# Side chain choices in a minibinder for a winged helix-turn-helix regulator

The target is a winged helix-turn-helix transcriptional regulator from Alphaproteobacteria, possibly one domain of the full protein. The site centers on its N-terminal helix, the following loop and the start of the next helix.

Target sequence: MSQEIQLADLARALAHPARLRILALLRDTPGCIGGTIVDAVGLAQSTVSEHLRILKSAGIITGEIDGPRICYALNPEALTPLTGFISGLTPPPDGACCAPAAREMT

Starting minibinder, 92 residues: SNAEKRFARIIYAVNLILVIVLIILDESGMKELEKKLERIDKLHDKAVGEGDAKEHIRATEDLIKDVLKMEKNPRDREILKALLEIARRLRQ

Folding the sequences together gives this model.
Amino acid sequence: MSQEIQLADLARALAHPARLRILALLRDTPGCIGGTIVDAVGLAQSTVSEHLRILKSAGIITGEIDGPRICYALNPEALTPLTGFISGLTPPPDGACCAPAAREMT
Amino acid sequence: SNAEKRFARIIYAVNLILVIVLIILDESGMKELEKKLERIDKLHDKAVGEGDAKEHIRATEDLIKDVLKMEKNPRDREILKALLEIARRLRQ
């Protein structure tokens, strides 16, 4: 899979408020969680399942069998291609992440 | 193929723009624009299926314009204006 396709999948997975809320919940909760995700996003279970599928397909989360249910956790290493790409661009000052900025010459 | 790589880069850029807009929005802004955000998410699937990102990009431009109506922080407004210009170039 080309890097461009991987980056597009990662960016798509992040580009939704419900998916960002799911990721924040997983970041802030130690261990692996299952049943609280639906409550946290306030959406129908079928809609939450679609968001989880998108996140899992991008590799950002993993699903683990935990007794009768699936337990989800972040895979933080999945974001490495995106952070590596951004780091290679000499990031702008704080709070100006994607504004057009002149690159410093070395 | 090169055409597929160019399309993937365009989709990557549009969705990255959306991520930055979501970082700027607070929860009340996300709720107000919820219907547009949901439609934009569906337009991603349509763009991938058709190989044509124009409708997805245009909807993203419209979202940025709506956020500019709400946003008062000068630094965030400058970021949004830059993102709008980038989106316009991607559509062309």

Binder helix 1 lies along the target from E4 to L20, while helix 2 faces target R12, H16, P17 and R19. All structures and binding changes here are computed, not measured at the bench. Each step is compared with the working design, meaning the best variant so far.

## Step 1: N15I

Predicted effect on affinity, N15I: strongly detrimental. Binder N15, on helix 1, sits against target A11, R12 and A15, and with isoleucine the binder has no reliable placement. A branched, nonpolar side chain may fit poorly this close to the target helix.

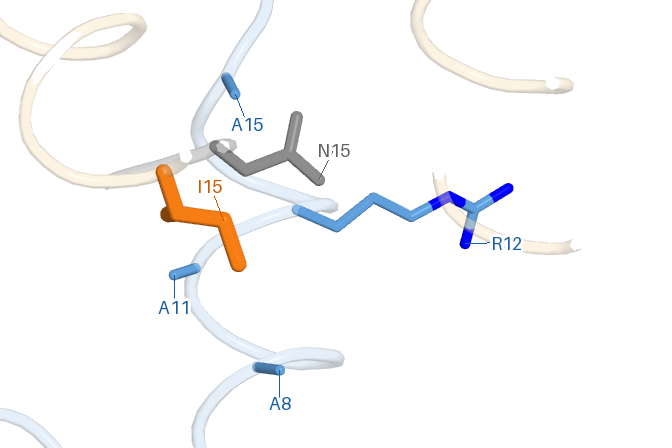
N15I beside target A8, A11, R12 and A15, with the old side chain gray, the new one orange and target residues blue. Throughout, dashed lines are the polar contacts of just the one model drawn; the text counts only contacts that most of the models share.

## Step 2: D45F

The D45F substitution is predicted to reduce affinity sharply. Binder D45, on helix 2, forms a salt bridge with target R12. Phenylalanine has no charge to offer the arginine, which may be why the modelled complex becomes uncertain.

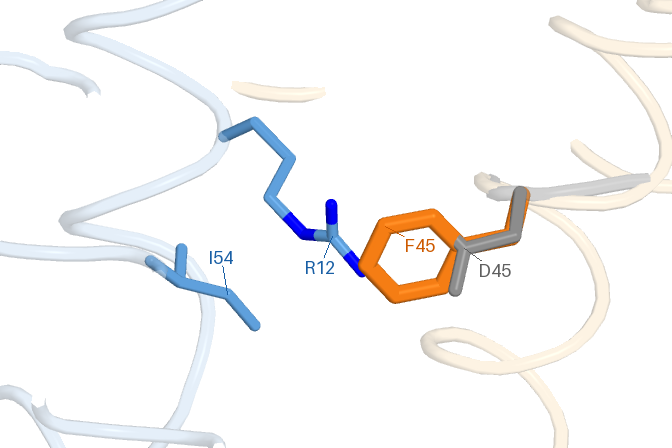
D45F, overlaid on the earlier design's pose, near target R12 and I54.

## Step 3: V19L

V19L appears to impair predicted binding. Binder V19, on helix 1, touches target L14 and A15, while the leucine variant cannot be placed with confidence. Both side chains are hydrophobic, so size or shape is the likely problem.

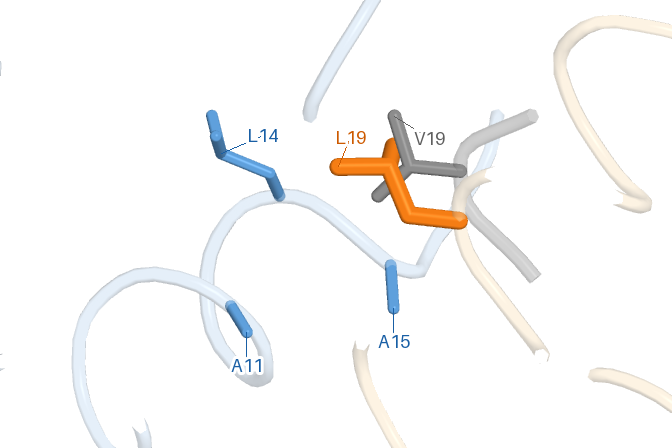
V19L near target A11, L14 and A15.

## Step 4: D41N

Expected effect on affinity, D41N: strongly detrimental. Binder D41, on helix 2, makes salt bridges with target R12 and R19, has a backbone hydrogen bond with R12 and touches H16. The variant has no dependable binding geometry. Asparagine is nearly the same shape, which points to the lost charge.

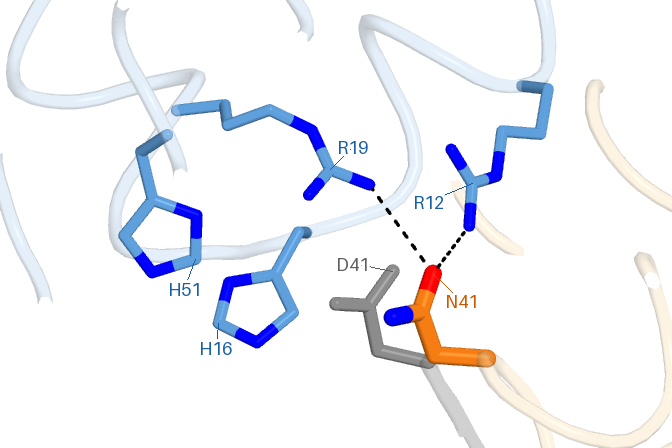
D41N among target R12, H16, R19 and H51.

## Step 5: D45Y

The D45Y substitution greatly reduces computed affinity. The salt bridge to target R12 is again removed, and the binder's position is unresolved. Tyrosine's hydroxyl is apparently no replacement for a carboxylate.

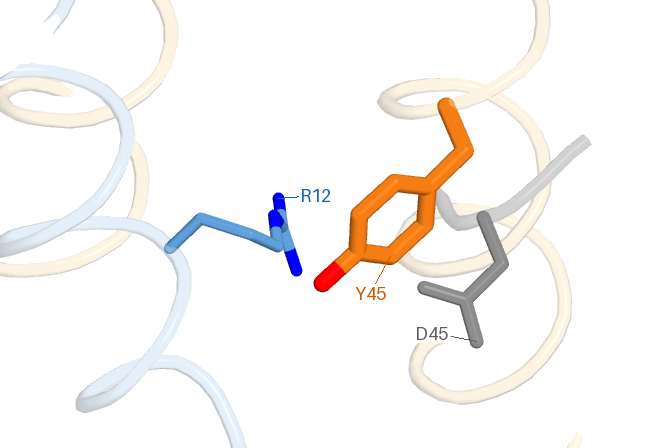
D45Y beside target R12.

## Step 6: L22D

L22D appears to impair modelled binding severely. Binder L22, late in helix 1, rests against target A15, H16, P17 and L20, and the aspartate variant yields no convincing complex. Burying a charge on this largely nonpolar patch is probably costly.

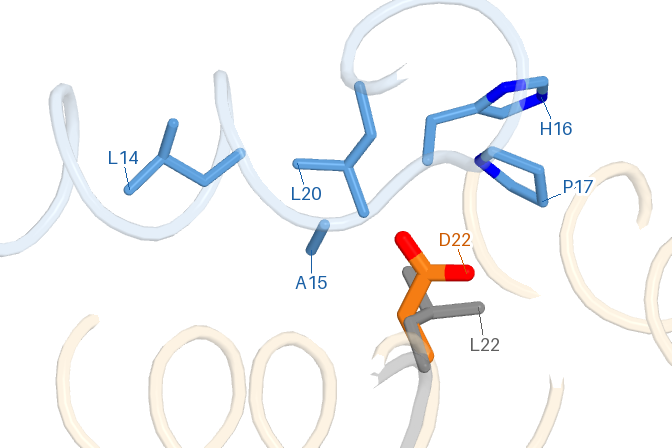
L22D, overlaid on the earlier design's pose, near target A15, H16, P17 and L20.

## Step 7: L37F

Predicted effect on affinity, L37F: beneficial. This helix 2 position contacts target P17 both before and after. Aromatic rings often stack well against proline, which could account for the gain. L37F enters the working design.

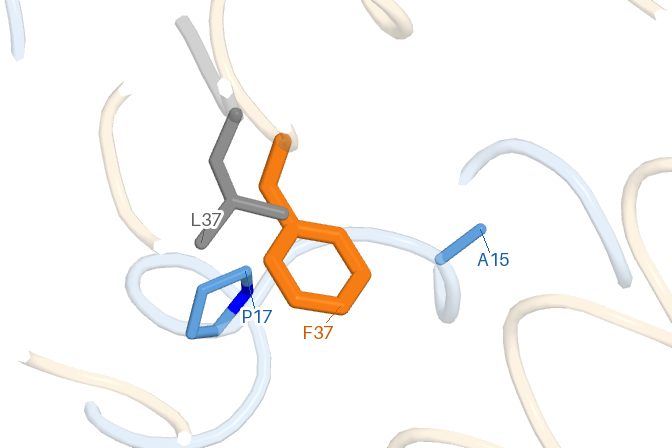
L37F near target A15 and P17.

## Step 8: H44M

The H44M substitution is expected to reduce affinity substantially. On helix 2, methionine leans on target R12 as histidine does, but binder D41 loses its salbridge partner R12. Histidine may help hold that arginine where the binder's acids can reach it.

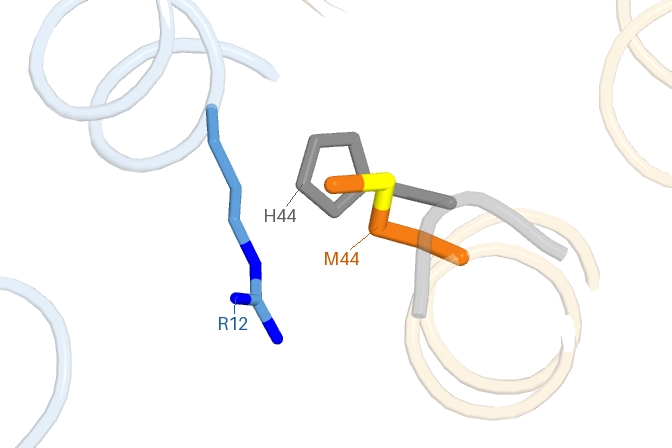
H44M beside target R12.

## Step 9: L22A

L22A appears to have little effect on predicted binding. Alanine keeps only target P17 from leucine's patch. Elsewhere, binder L16 gains target A11, and target H16 gains binder F37 while losing its hydrogen bond with E38 and its contact with D41. These changes may offset one another. With a small residue tolerated, L22D looks more like a problem of charge than of lost bulk. The working design keeps L22.

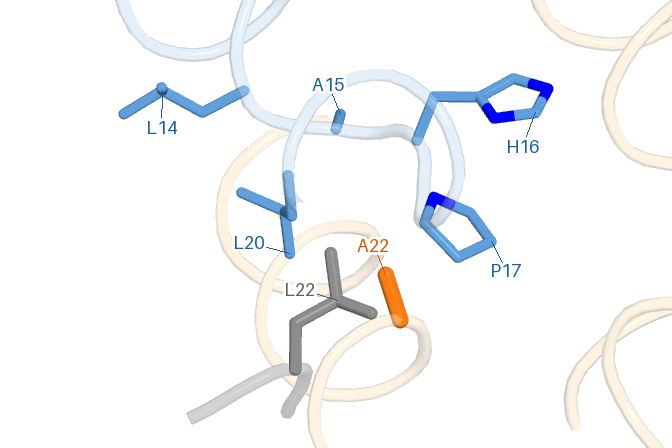
L22A near target A15, H16, P17 and L20.

## Step 10: E38D

Computed effect on affinity, E38D: beneficial. The shorter acid keeps the hydrogen bond to target H16, and binder E34 and F37 now touch that histidine too, suggesting that helix 2 settles better around it. The gain comes even though binder Y12 loses target F85, binder D41 loses target H16, and binder D45 nears the like charge of target E50. E38D is carried forward with L37F.

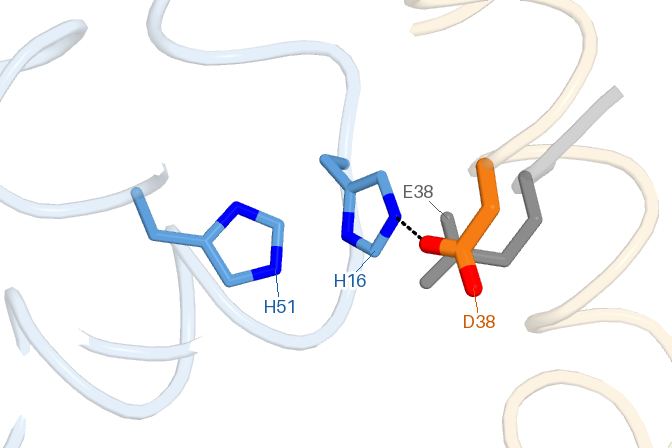
E38D near target H16 and H51.

## Step 11: D26V

The D26V substitution is roughly neutral for predicted affinity. Neither residue makes a lasting target contact from this binder loop. Binder F37 picks up target A15, while binder L18, M30 and E34 lose target A15, P17 and H16, respectively, without an evident net cost. D26 stays.

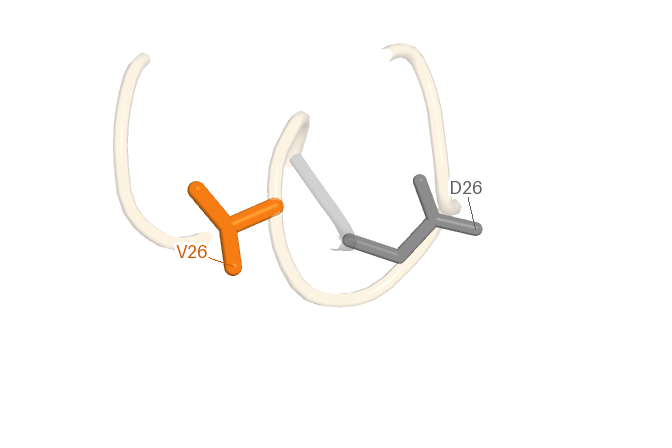
D26V, with no target residue close enough to draw.

## Step 12: H44Y

H44Y appears to leave modelled binding about the same. Tyrosine keeps the contact with target R12 and adds hydrogen bonds to the side chain and backbone of target D9. Its ring may stand in for histidine's, while the new bonds may merely replace bonds to water. H44 is retained.

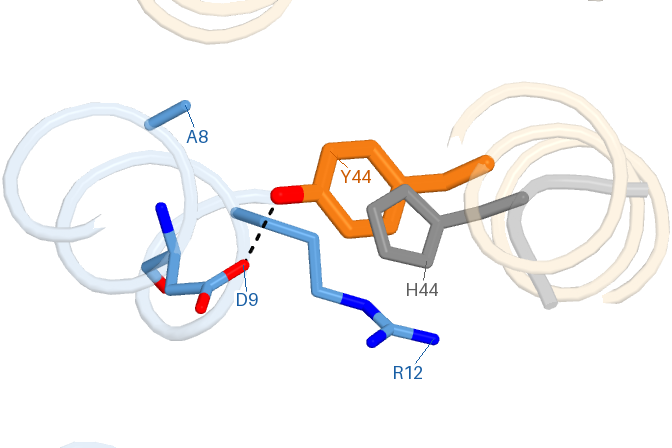
H44Y near target A8, D9 and R12.

## Step 13: Y12L

Expected effect on affinity, Y12L: beneficial. Binder Y12, on helix 1, contacts target L7, A8, A11 and L82. Leucine keeps L7 and A8, gives up A11 and L82, and regains F85. A compact aliphatic side chain may suit this hydrophobic patch better, and binder D45 also ceases to sit close to target E50, which could contribute. Y12L joins the working design.

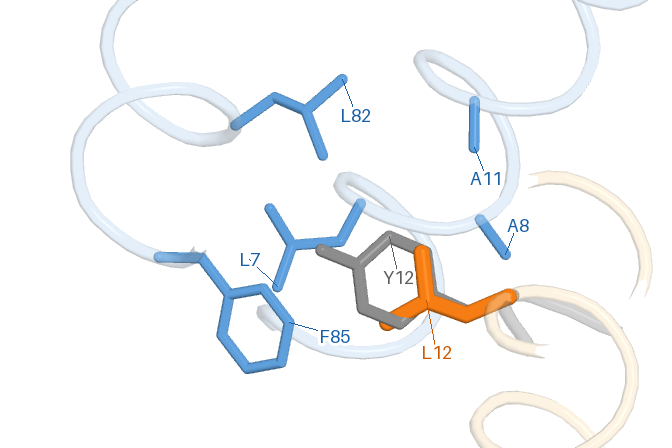
Y12L among target L7, A8, A11, L82 and F85.

## Step 14: H44Q

The H44Q substitution is predicted to reduce affinity. Glutamine still touches target R12, so the contacts alone do not explain the drop. Taken with methionine and tyrosine, it suggests that a flat ring supports the arginine better than a flexible chain does.

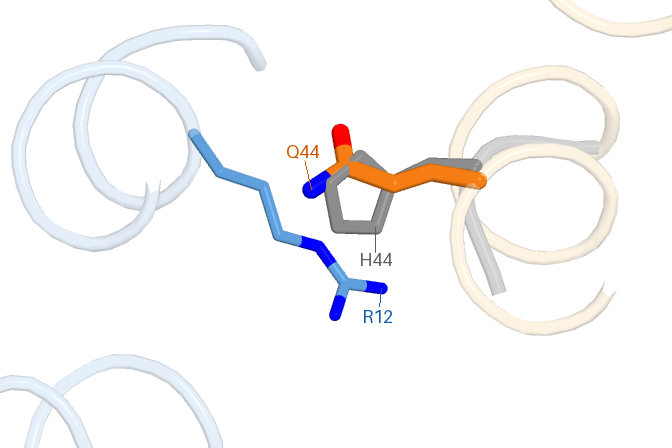
H44Q beside target R12.

## Step 15: D38S

D38S appears to have no real effect on computed binding. Serine preserves the hydrogen bond to target H16 and adds a backbone one. A short hydrogen-bonding side chain seems to matter more here than a negative charge. The working design keeps D38.

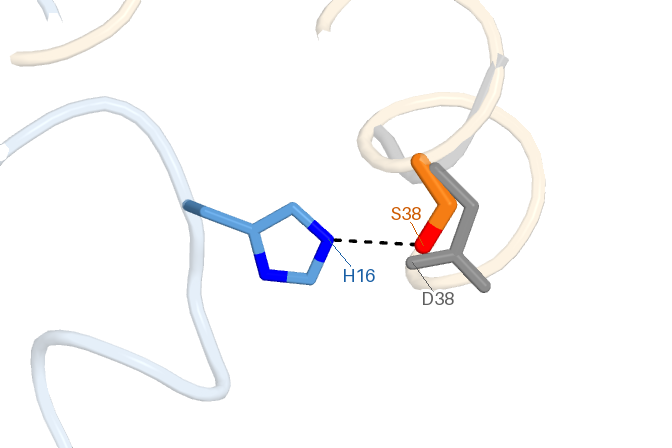
D38S beside target H16.

## Step 16: D41E

Predicted effect on affinity, D41E: detrimental. Glutamate retains the salt bridges with target R12 and R19 but loses the backbone hydrogen bond with R12. Where D41N points to charge, this suggests that length matters as well.

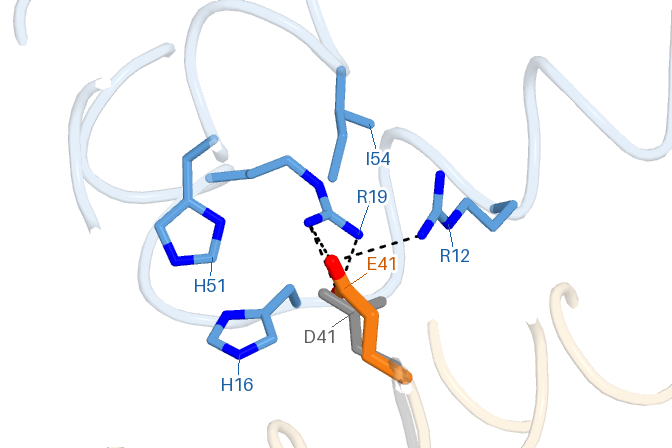
D41E among target R12, H16, R19, H51 and I54.

## Step 17: L22E

The L22E substitution reduces modelled affinity. Glutamate covers the same target residues as leucine and adds a hydrogen bond to the backbone of target H16, while binder E34 loses contact with target P17. The new bond probably does not repay the cost of burying an acid, so L22 stays.

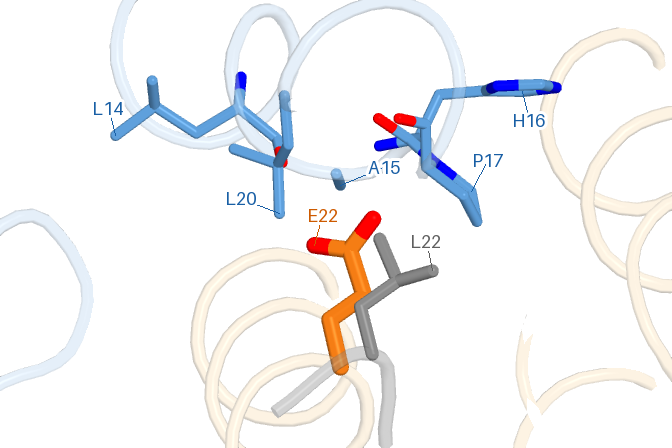
L22E near target A15, H16, P17 and L20.

## The best design and what this target wants

The top-ranked variant is Y12L/L37F/E38D. Its predicted binding is far better than that of the starting design, and its interface is modelled with confidence.

Final sequence: SNAEKRFARIILAVNLILVIVLIILDESGMKELEKKFDRIDKLHDKAVGEGDAKEHIRATEDLIKDVLKMEKNPRDREILKALLEIARRLRQ

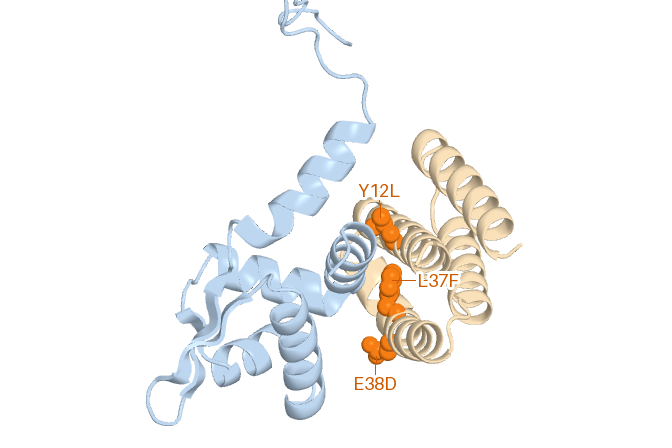
The final complex, with the target pale blue, the binder pale orange and the side chains of Y12L/L37F/E38D as orange spheres.

On binder helix 2, the predictions favor acids facing the target's arginines: aspartate at 41 for R12 and R19, and aspartate at 45 for R12. Beside them, position 44 does best with a ring, either histidine or tyrosine. Target P17 is well served by phenylalanine at binder 37, and target H16 by a short hydrogen-bonding residue at binder 38, aspartate or serine.

On binder helix 1, they favor modest side chains that fit closely: leucine at 12 against target L7, A8 and F85, asparagine over isoleucine at 15, and valine over leucine at 19. Position 22 accepts leucine or alanine against the nonpolar patch around target P17.

The predictions argue against acids at binder 22, aromatics at 45, methionine or glutamine at 44, and neutralizing or lengthening D41. Added hydrogen bonds are not enough by themselves, since H44Y, D38S and L22E all gain some without improving predicted binding.